The target was a VRR-NUC domain-containing protein from Bacillota.

Target sequence: MRERDVEQYLKKQIKDRGGKSWKWTSPGVRGVPDQILTLPNGLVVFVEVKEENGRLRPDQQRVLDVLDALNQDTYVVYGKEGVDNLICDLEAWGMFDNGAR

Starting nanobody (each chain numbered sequentially): QVQLVESGGGLVQAGGSLRLSCAASGITDSFSHTGWYRQAPGKERELVAGIYSRGSNMYYADSVKGRFTISRDNAKNTVYLQMNSLKPEDTAVYYCAAREGRSSNGYYWGQGTQVTVSS

Computed backbone of the complex, before any changes:
């Protein structure tokens, strides 16, 4: 599954559960995560999407480290299985629950 | 290896209070999510309270809002659940959980601590 296909799969899985996945571009800053998730519980999650055998670039690692230091929720997912695991994790942590605020 | 160890459970009368502690060891300063789940006999495990975004956002189940308070002491690598105005319905095994790193399957569970609330 190519990275673009993984990205589209993520978008559908989030949309089906009441969230929205937004493609993030940041002129002048390389390595921002691919997607910003806005979830029904009111939280925002940043997701770097990779195909199954992909790797983080050093600039991607640095941006994720900055987001972590600013107390943001970050994930890196690899392939379709990575998306499935993310969805299970978000469900387990109540992220799709409107009452979770 | 990361390990979570719960303590502070026990027997208490309805209306009483308990404070649960979850001590973490190993590589612990990167926890993005920490929380408390509970499981009563014959019931599914449920999320009771959570801390997200390294402490910036919190969740409480409707059944415990106003009675339970989750907090985190990063210097001690410890997560607390202050449980006030306890009810018999709060009787369960309470589990600590934490998410480390950026992986969607990189989380850990404690062994659980029993809380029993007598009427």
């Amino acid at each position: 599954m190519r990275e673009r296909d993984v990205e589209q799969y993520l978008k559908k899985q989030i949309k089906d559960r009441g969230g929205k996945s937004w493609k993030w571009t940041s002129p002048g800053v390389r390595g921002v995560p691919d997607q910003i998730l806005t979830l029904p519980n009111g939280l925002v999650v940043f997701v770097e999407v990779k195909e199954e055998n992909g790797r983080l670039r050093p600039d991607q690692q640095r941006v994720l480290d900055v987001l972590d230091a600013l107390n943001q929720d970050t994930y890196v997912v690899y392939g379709k299985e990575g998306v499935d695991n993310l969805i299970c994790d978000l469900e387990a942590w109540g992220m799709f629950d409107n009452g979770a605020r | 290896q990361v390990q979570l160890v719960e303590s502070g459970g026990g027997l208490v009368q309805a209306g009483g209070s308990l404070r649960l502690s979850c001590a973490a060891s190993g590589i612990t300063d990167s926890f993005s999510h920490t929380g408390w789940y509970r499981q009563a006999p014959g019931k599914e495990r449920e999320l009771v309270a959570g801390i997200y975004s390294r402490g910036s956002n919190m969740y409480y189940a409707d059944s415990v809002k106003g009675r339970f308070t989750i907090s985190r002491d990063n210097a001690k690598n410890t997560v607390y659940l202050q449980m006030n105005s306890l009810k018999p319905e709060d009787t369960a095994v309470y589990y600590c959980a934490a998410r480390e790193g950026r992986s969607s399957n990189g989380y850990y569970w404690g062994q659980g601590t029993q809380v029993t609330v007598s009427s």

Every structure and binding outcome described here was predicted computationally rather than measured.

## Variant 1: S53L+N57Y

With S53L+N57Y, predicted binding remained about that of the starting design, which stayed the current lead. In CDR2, S53 had hydrogen-bonded to target D73, whereas leucine packed against target Q72 and D73. Y57 lay against target L43, as asparagine had. New polar contacts from binder H33 and R99 to target D73 may have offset the loss of the serine.

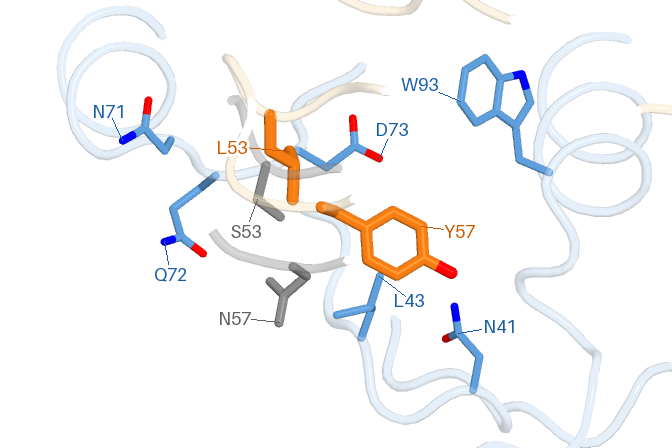
S53L+N57Y near target L43, Q72 and D73, with old side chains in gray, new ones in orange and target residues in blue. In every panel, a dashed line is a polar contact in that particular model; the description keeps to bonds found in a majority of the models.

## Variant 2: S53L+R99W

S53L+R99W impaired predicted binding, and no reliable pose was obtained. In CDR3, R99 had hydrogen-bonded to target Y75 and the backbone of T74. Since S53L had been tolerated in variant 1, the bulky, uncharged tryptophan was the likelier cause, although it was not tested alone.

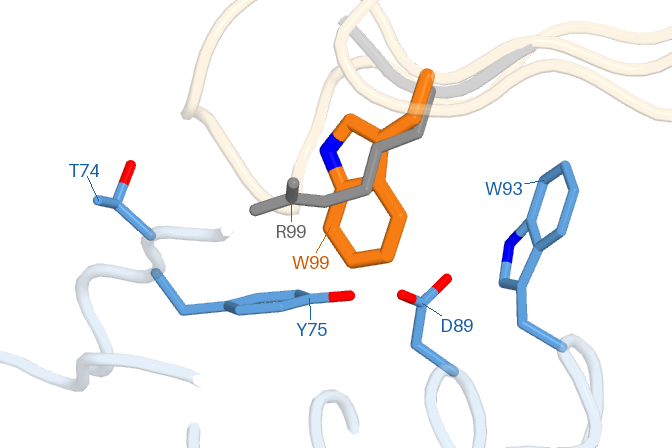
R99W laid onto the earlier design's pose, near target T74, Y75, D89 and W93.

## Variant 3: N57Y+S104H

The N57Y+S104H variant was predicted to bind more strongly and became the current lead. In CDR3, S104 had hydrogen-bonded to the backbone of target G82 and touched N85 and L86. The longer histidine packed against target N85 and D89 and hydrogen-bonded to D89, while its backbone bonded to target Y75. Y57 again met target L43. A hydrogen-bond donor reaching the acidic helix residue was a plausible benefit, but neither substitution was isolated.

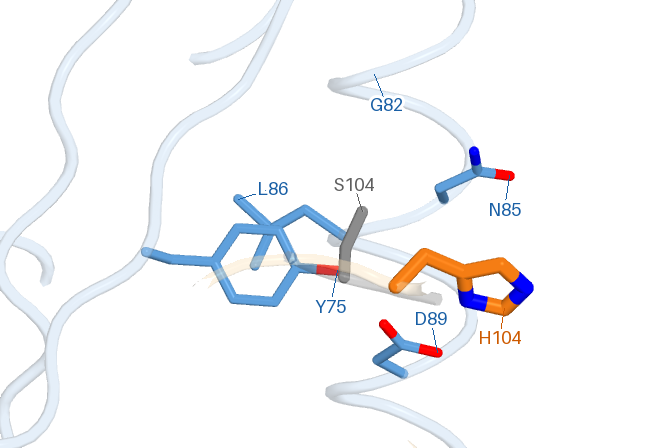
S104H near target Y75, G82, N85, L86 and D89.

## Variant 4: Y52W+S56T

Y52W+S56T appeared inconsequential for predicted binding and was not retained. In CDR2, Y52 had covered target L43, W93 and M95 and hydrogen-bonded to the W93 backbone. In a shifted pose, tryptophan bonded to target D73 and spread over Y75, L90, W93 and M95. Binder framework residue Y37 lost its hold on target A92, perhaps cancelling this gain. Position 56 contributed little as serine or threonine.

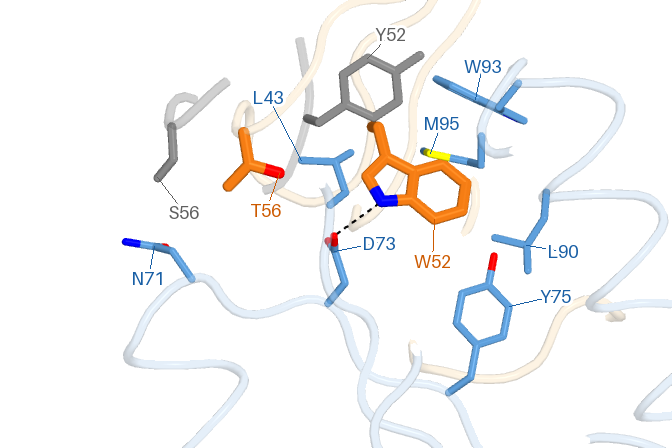
Y52W+S56T near target L43, N71, D73, Y75, L90, W93 and M95.

## Variant 5: H33T+T34L

The H33T+T34L variant was expected to bind less strongly than the current lead. In CDR1, threonine at 33 still packed against target W93, and position 34 only grazed it before and after. The pose shifted, however, and hydrogen bonds from binder Y37 and Y52 to the target backbone at A92 and W93 disappeared, suggesting an indirect cost.

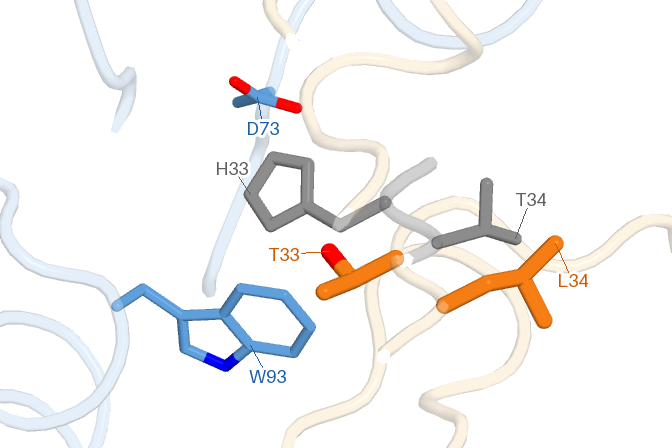
H33T+T34L near target D73 and W93.

## Variant 6: G101W+R102Q

With G101W+R102Q, predicted binding deteriorated, and the complex could not be modelled reliably. In CDR3, R102 had formed salt bridges with target D65 and D68 and lain along L64 and the T74–V76 strand. Neutral glutamine cannot supply that charge pairing. Tryptophan may also have crowded or stiffened the loop where G101 had just brushed target T74.

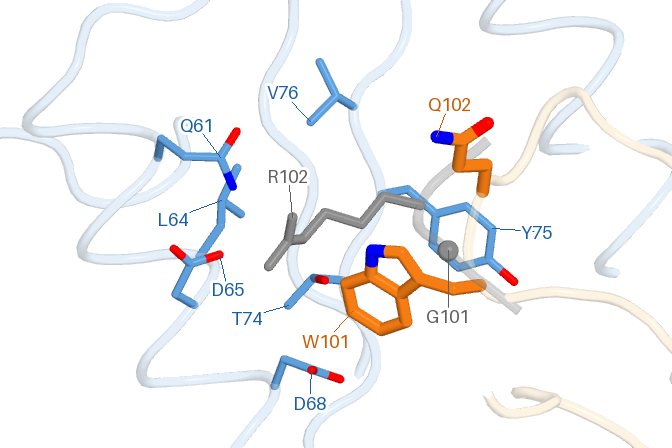
G101W+R102Q near target L64, D65, D68, T74, Y75 and V76.

## Variant 7: G35S+S56R

G35S+S56R weakened computed binding. Both positions had been marginal contacts. S35 in CDR1 now packed against target W93, and R56 in CDR2 formed a salt bridge with target D73 and a hydrogen bond to the N71 backbone. Binder Y52 and R99, however, lost hydrogen bonds to the target backbone, and binder A97 left target W93. These losses may have outweighed the complementary charge.

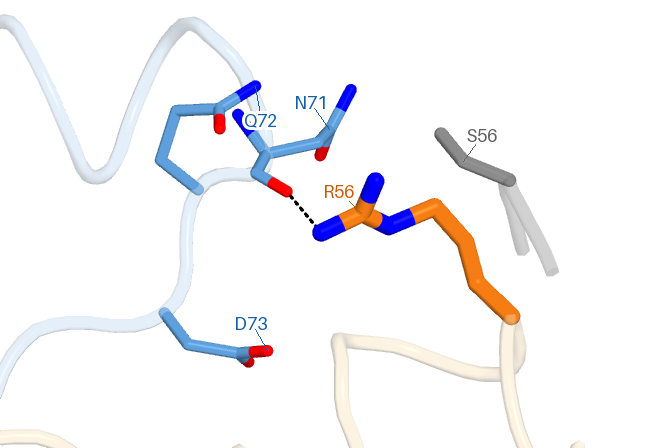
S56R near target N71, Q72 and D73.

## Variant 8: R54P+Y57F

The R54P+Y57F variant was predicted to bind far less strongly, with no dependable pose. R54 had hydrogen-bonded to the backbone of target D68 and packed against N71. Proline removes the charge and restricts the backbone, which may have distorted CDR2. Phenylalanine was the milder change, keeping a ring where Y57 had met target L43.

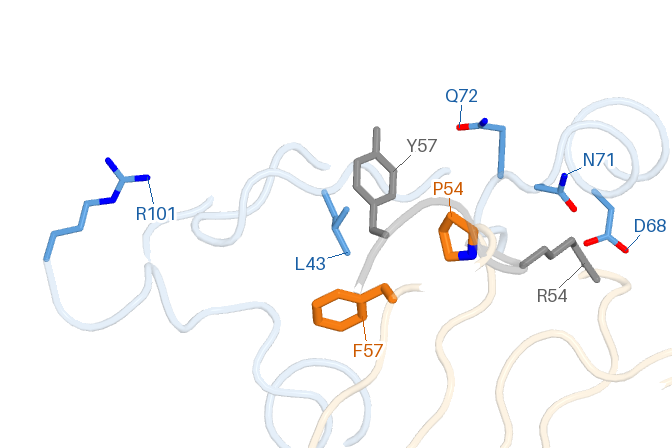
R54P+Y57F near target L43, D68, N71 and Q72.

## Variant 9: Y52L+Y57G

Y52L+Y57G appeared beneficial to predicted binding, and this variant became the current lead. Leucine kept the packing of Y52 against target L43, W93 and M95 without its hydrogen bond, while G57 all but left target L43. Binder H33 gained contact with target M95, and binder Y37 with target W93. Less bulk in CDR2 may have let this hydrophobic patch seat better; neither tyrosine was indispensable.

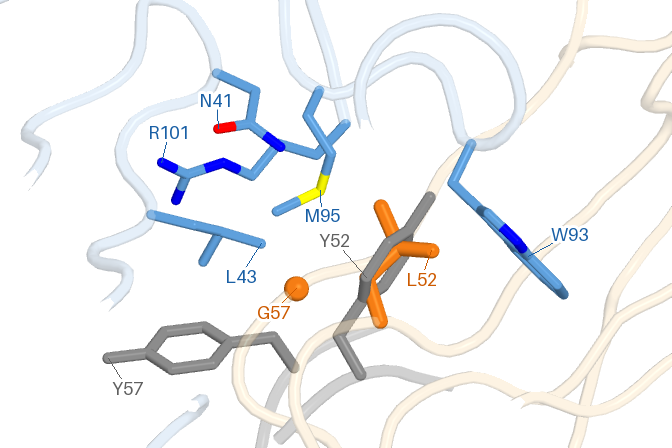
Y52L+Y57G near target L43, W93 and M95.

## Variant 10: G35N+Y59W

The G35N+Y59W variant was expected to bind much less strongly and yielded no reliable pose. G35 had lain at the edge of target W93, and Y59 in CDR2 against target G94 and D97. Both replacements added bulk, so crowding was possible, but neither could be singled out.

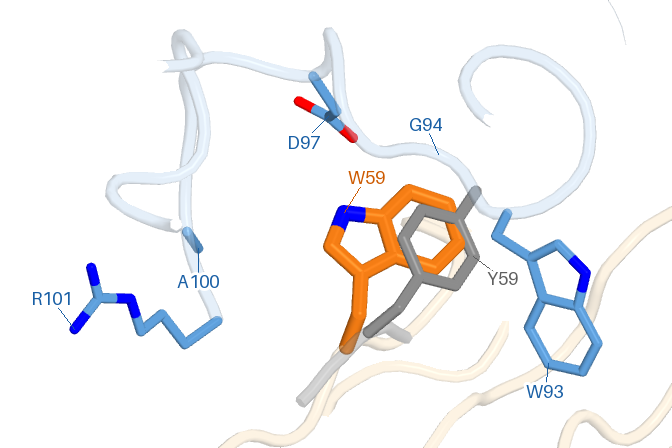
Y59W laid onto the earlier design's pose, near target W93, G94 and D97.

## Variant 11: R54S+H104P

With R54S+H104P, predicted binding deteriorated sharply. Serine kept the contact with target N71 but lost the arginine's salt bridge with target D68 and hydrogen bond to the Q72 backbone. Proline packed against target Y75, V77, N85 and L86 but, lacking hydrogen-bond donors, gave up the histidine's bonds to target Y75 and D89. Added packing apparently did not compensate for the lost polar contacts.

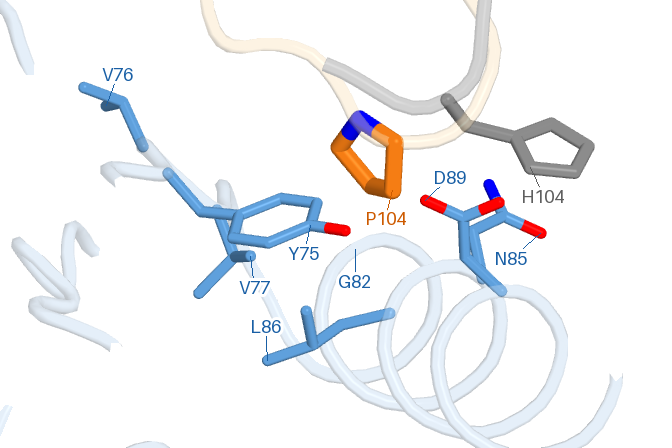
H104P near target Y75, V77, N85, L86 and D89.

## Variant 12: H33L+A97Y

H33L+A97Y caused a large impairment in modelled binding. L33 packed against target D89 and W93, where histidine had met W93 and M95. At the base of CDR3, Y97 kept the alanine's contact with target W93 and added a hydrogen bond to D89. The pose shifted and binder Y37 lost target A92 and W93, suggesting that the larger side chain had displaced the binder.

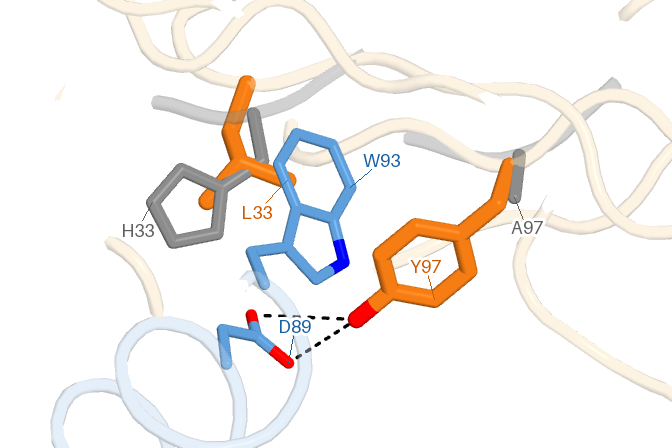
H33L+A97Y near target D89 and W93, with the old binder laid onto the new pose.

## Variant 13: T34M+R102K

The T34M+R102K variant was predicted to bind far less strongly than the current lead. Position 34 remained peripheral. Lysine kept the salt bridge with target D65 but lost that with D68, along with the arginine's packing and hydrogen bonds at target L64 and T74–V76. Binder D29 also approached the like-charged target D68. Charge alone seemed a poor replacement for arginine's flat, hydrogen-bonding guanidinium group.

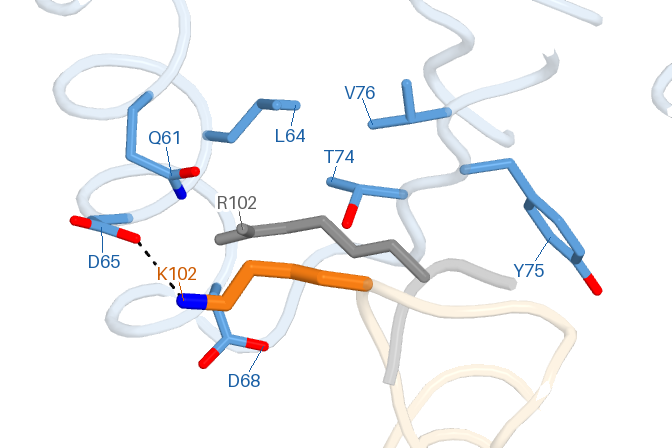
R102K near target L64, D65, D68, T74, Y75 and V76.

## Variant 14: R54N+H104P

R54N+H104P appeared detrimental to predicted binding. Asparagine kept only the contact with target N71, and proline again exchanged hydrogen bonds for packing around target Y75 and L86. The decline was smaller than in variant 11, which differed only at position 54. Asparagine thus seemed better tolerated than serine, although their direct contacts did not show why.

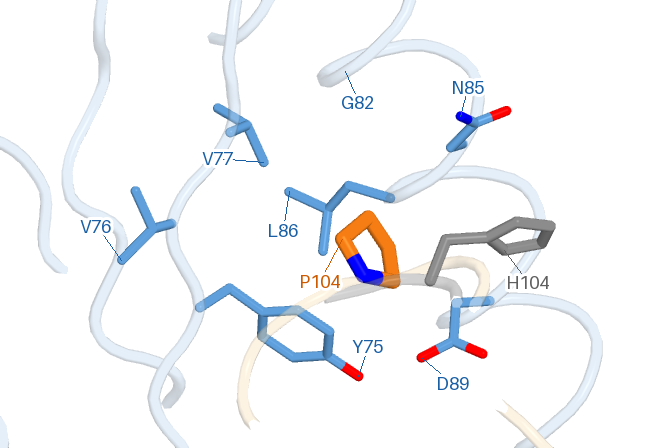
H104P near target Y75, V77, N85, L86 and D89.

## Variant 15: H33N+S53L

The H33N+S53L variant was expected to bind much less strongly. In a shifted pose, N33 hydrogen-bonded to target Y75 and D89 and stayed against W93. Leucine lost the hydrogen bond from S53 to target D73 and made only glancing contacts, while binder Y37 and L52 lost target W93 and L43, respectively. Leucine, though tolerated in variant 1, may have fitted this arrangement poorly.

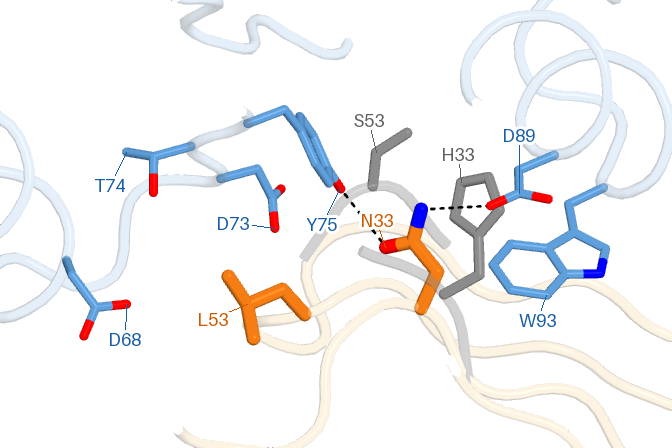
H33N+S53L near target D73, Y75, D89 and W93, with the old binder laid onto the new pose.

## Variant 16: Y59V+S103L

With Y59V+S103L, predicted binding fell steeply. Valine scarcely reached target G94 and D97, against which the tyrosine ring had packed. In CDR3, S103 had brushed target Y75 and D89, and leucine found no stable partner. Lost packing and an exposed hydrophobic side chain may have contributed, but these modest changes did not fully explain the decline.

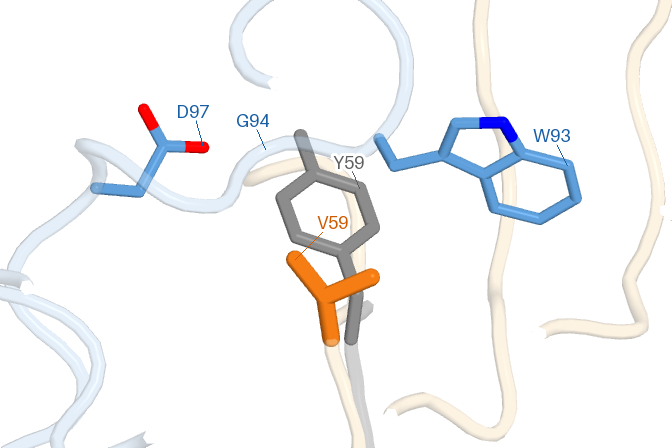
Y59V near target W93, G94 and D97.

## Variant 17: H33N+G101N

H33N+G101N gave a large predicted improvement and became the current lead. N33 again hydrogen-bonded to target Y75 and D89 in a shifted pose, and N101 packed against target V76, where glycine had offered little contact. Binder S53 gained hydrogen bonds to target T74 and Y75, while framework residues Y37 and L47 left target W93. Since variant 15 also carried H33N, its benefit seemed to depend on keeping S53, adding N101, or both.

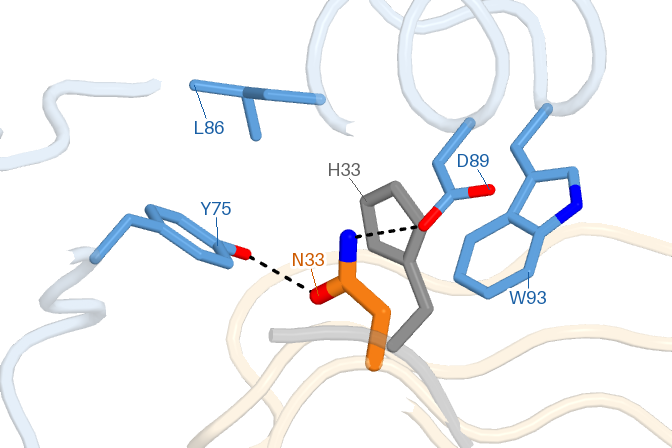
H33N near target Y75, L86, D89 and W93, with the old binder laid onto the new pose.

## Variant 18: R54N+H104P

On the new lead, R54N+H104P was predicted to weaken binding. N54 preserved most of the arginine's contacts with target N71–D73 and hydrogen-bonded to target D68. H104 had only skimmed target Y78 in this pose, and proline made no lasting contact. The contacts did not explain the decline; lost positive charge near target aspartates or a constrained CDR3 could have been responsible.

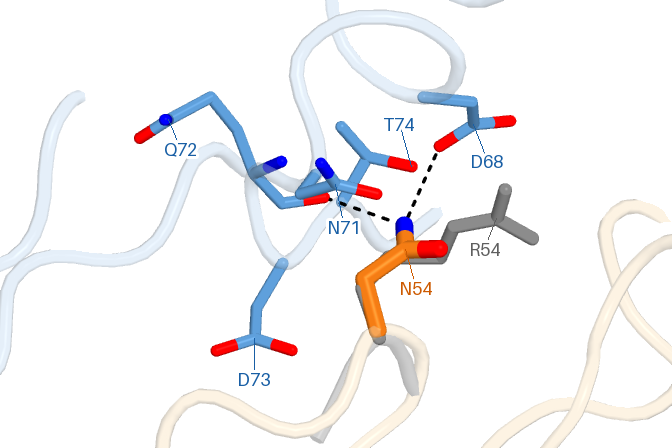
R54N near target D68, N71, Q72 and D73.

## Variant 19: D29S+R54N

D29S+R54N appeared strongly detrimental to predicted binding, and no trustworthy pose emerged. D29 in CDR1 had made no stable target contact, whereas R54 had packed along target D68 and N71–D73. Loss of the arginine was a plausible cause, although an effect of D29S on loop shape could not be excluded.

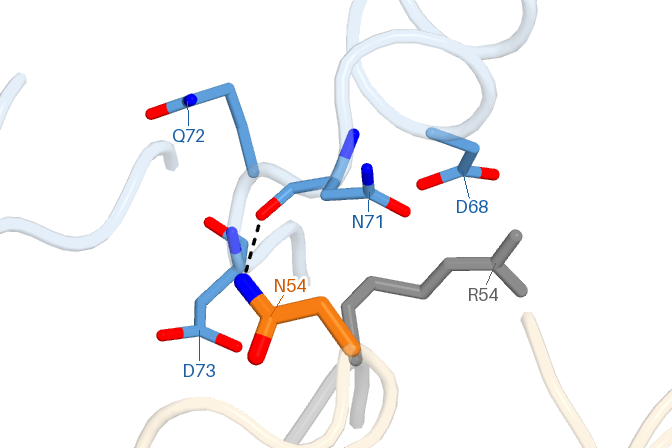
R54N near target D68, N71, Q72 and D73.

## Final design and target preferences

Variant 17 was the best design overall. It carried H33N+Y52L+N57G+G101N+S104H, had a confidently modelled interface and was predicted to bind far more strongly than the starting nanobody.

Final sequence: QVQLVESGGGLVQAGGSLRLSCAASGITDSFSNTGWYRQAPGKERELVAGILSRGSGMYYADSVKGRFTISRDNAKNTVYLQMNSLKPEDTAVYYCAARENRSHNGYYWGQGTQVTVSS

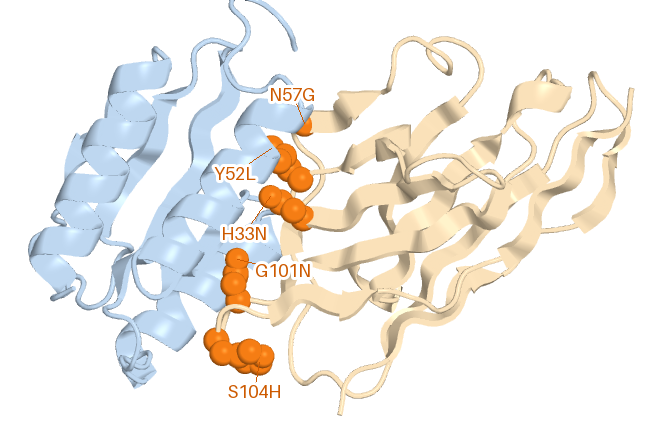
The final complex, with the target in pale blue, the binder in pale orange and side chains differing from the start as orange spheres.

The predictions favored positive charge and hydrogen-bond donors facing the target's acidic residues. Binder R102 paired with target D65 and D68, binder R99 paired with target D89, and binder R54 lay along target D68 and N71–D73. Every variant replacing one of these arginines fared worse, even with lysine at 102, although each also carried another substitution.

Around target D73–Y78, small polar residues were favored. Binder N33 bridged target Y75 and D89, binder S53, G55 and S56 hydrogen-bonded along target D73–Y75, and binder N101 met target V76. Binder N105 bonded to target Y78 and E81. Target W93 was covered by a compact hydrophobic residue, binder L52, and an aromatic one, binder Y59. Position 57 needed no side chain, and H104 ended up peripheral.

The predictions disfavored variants with proline at binder positions 54 or 104, added bulk at 35 or 97, or replacements at 34 or 59, with the same caveat about paired substitutions. New hydrogen bonds or salt bridges did not by themselves signal better predicted binding, which seemed to depend on how the surrounding loops settled against the target.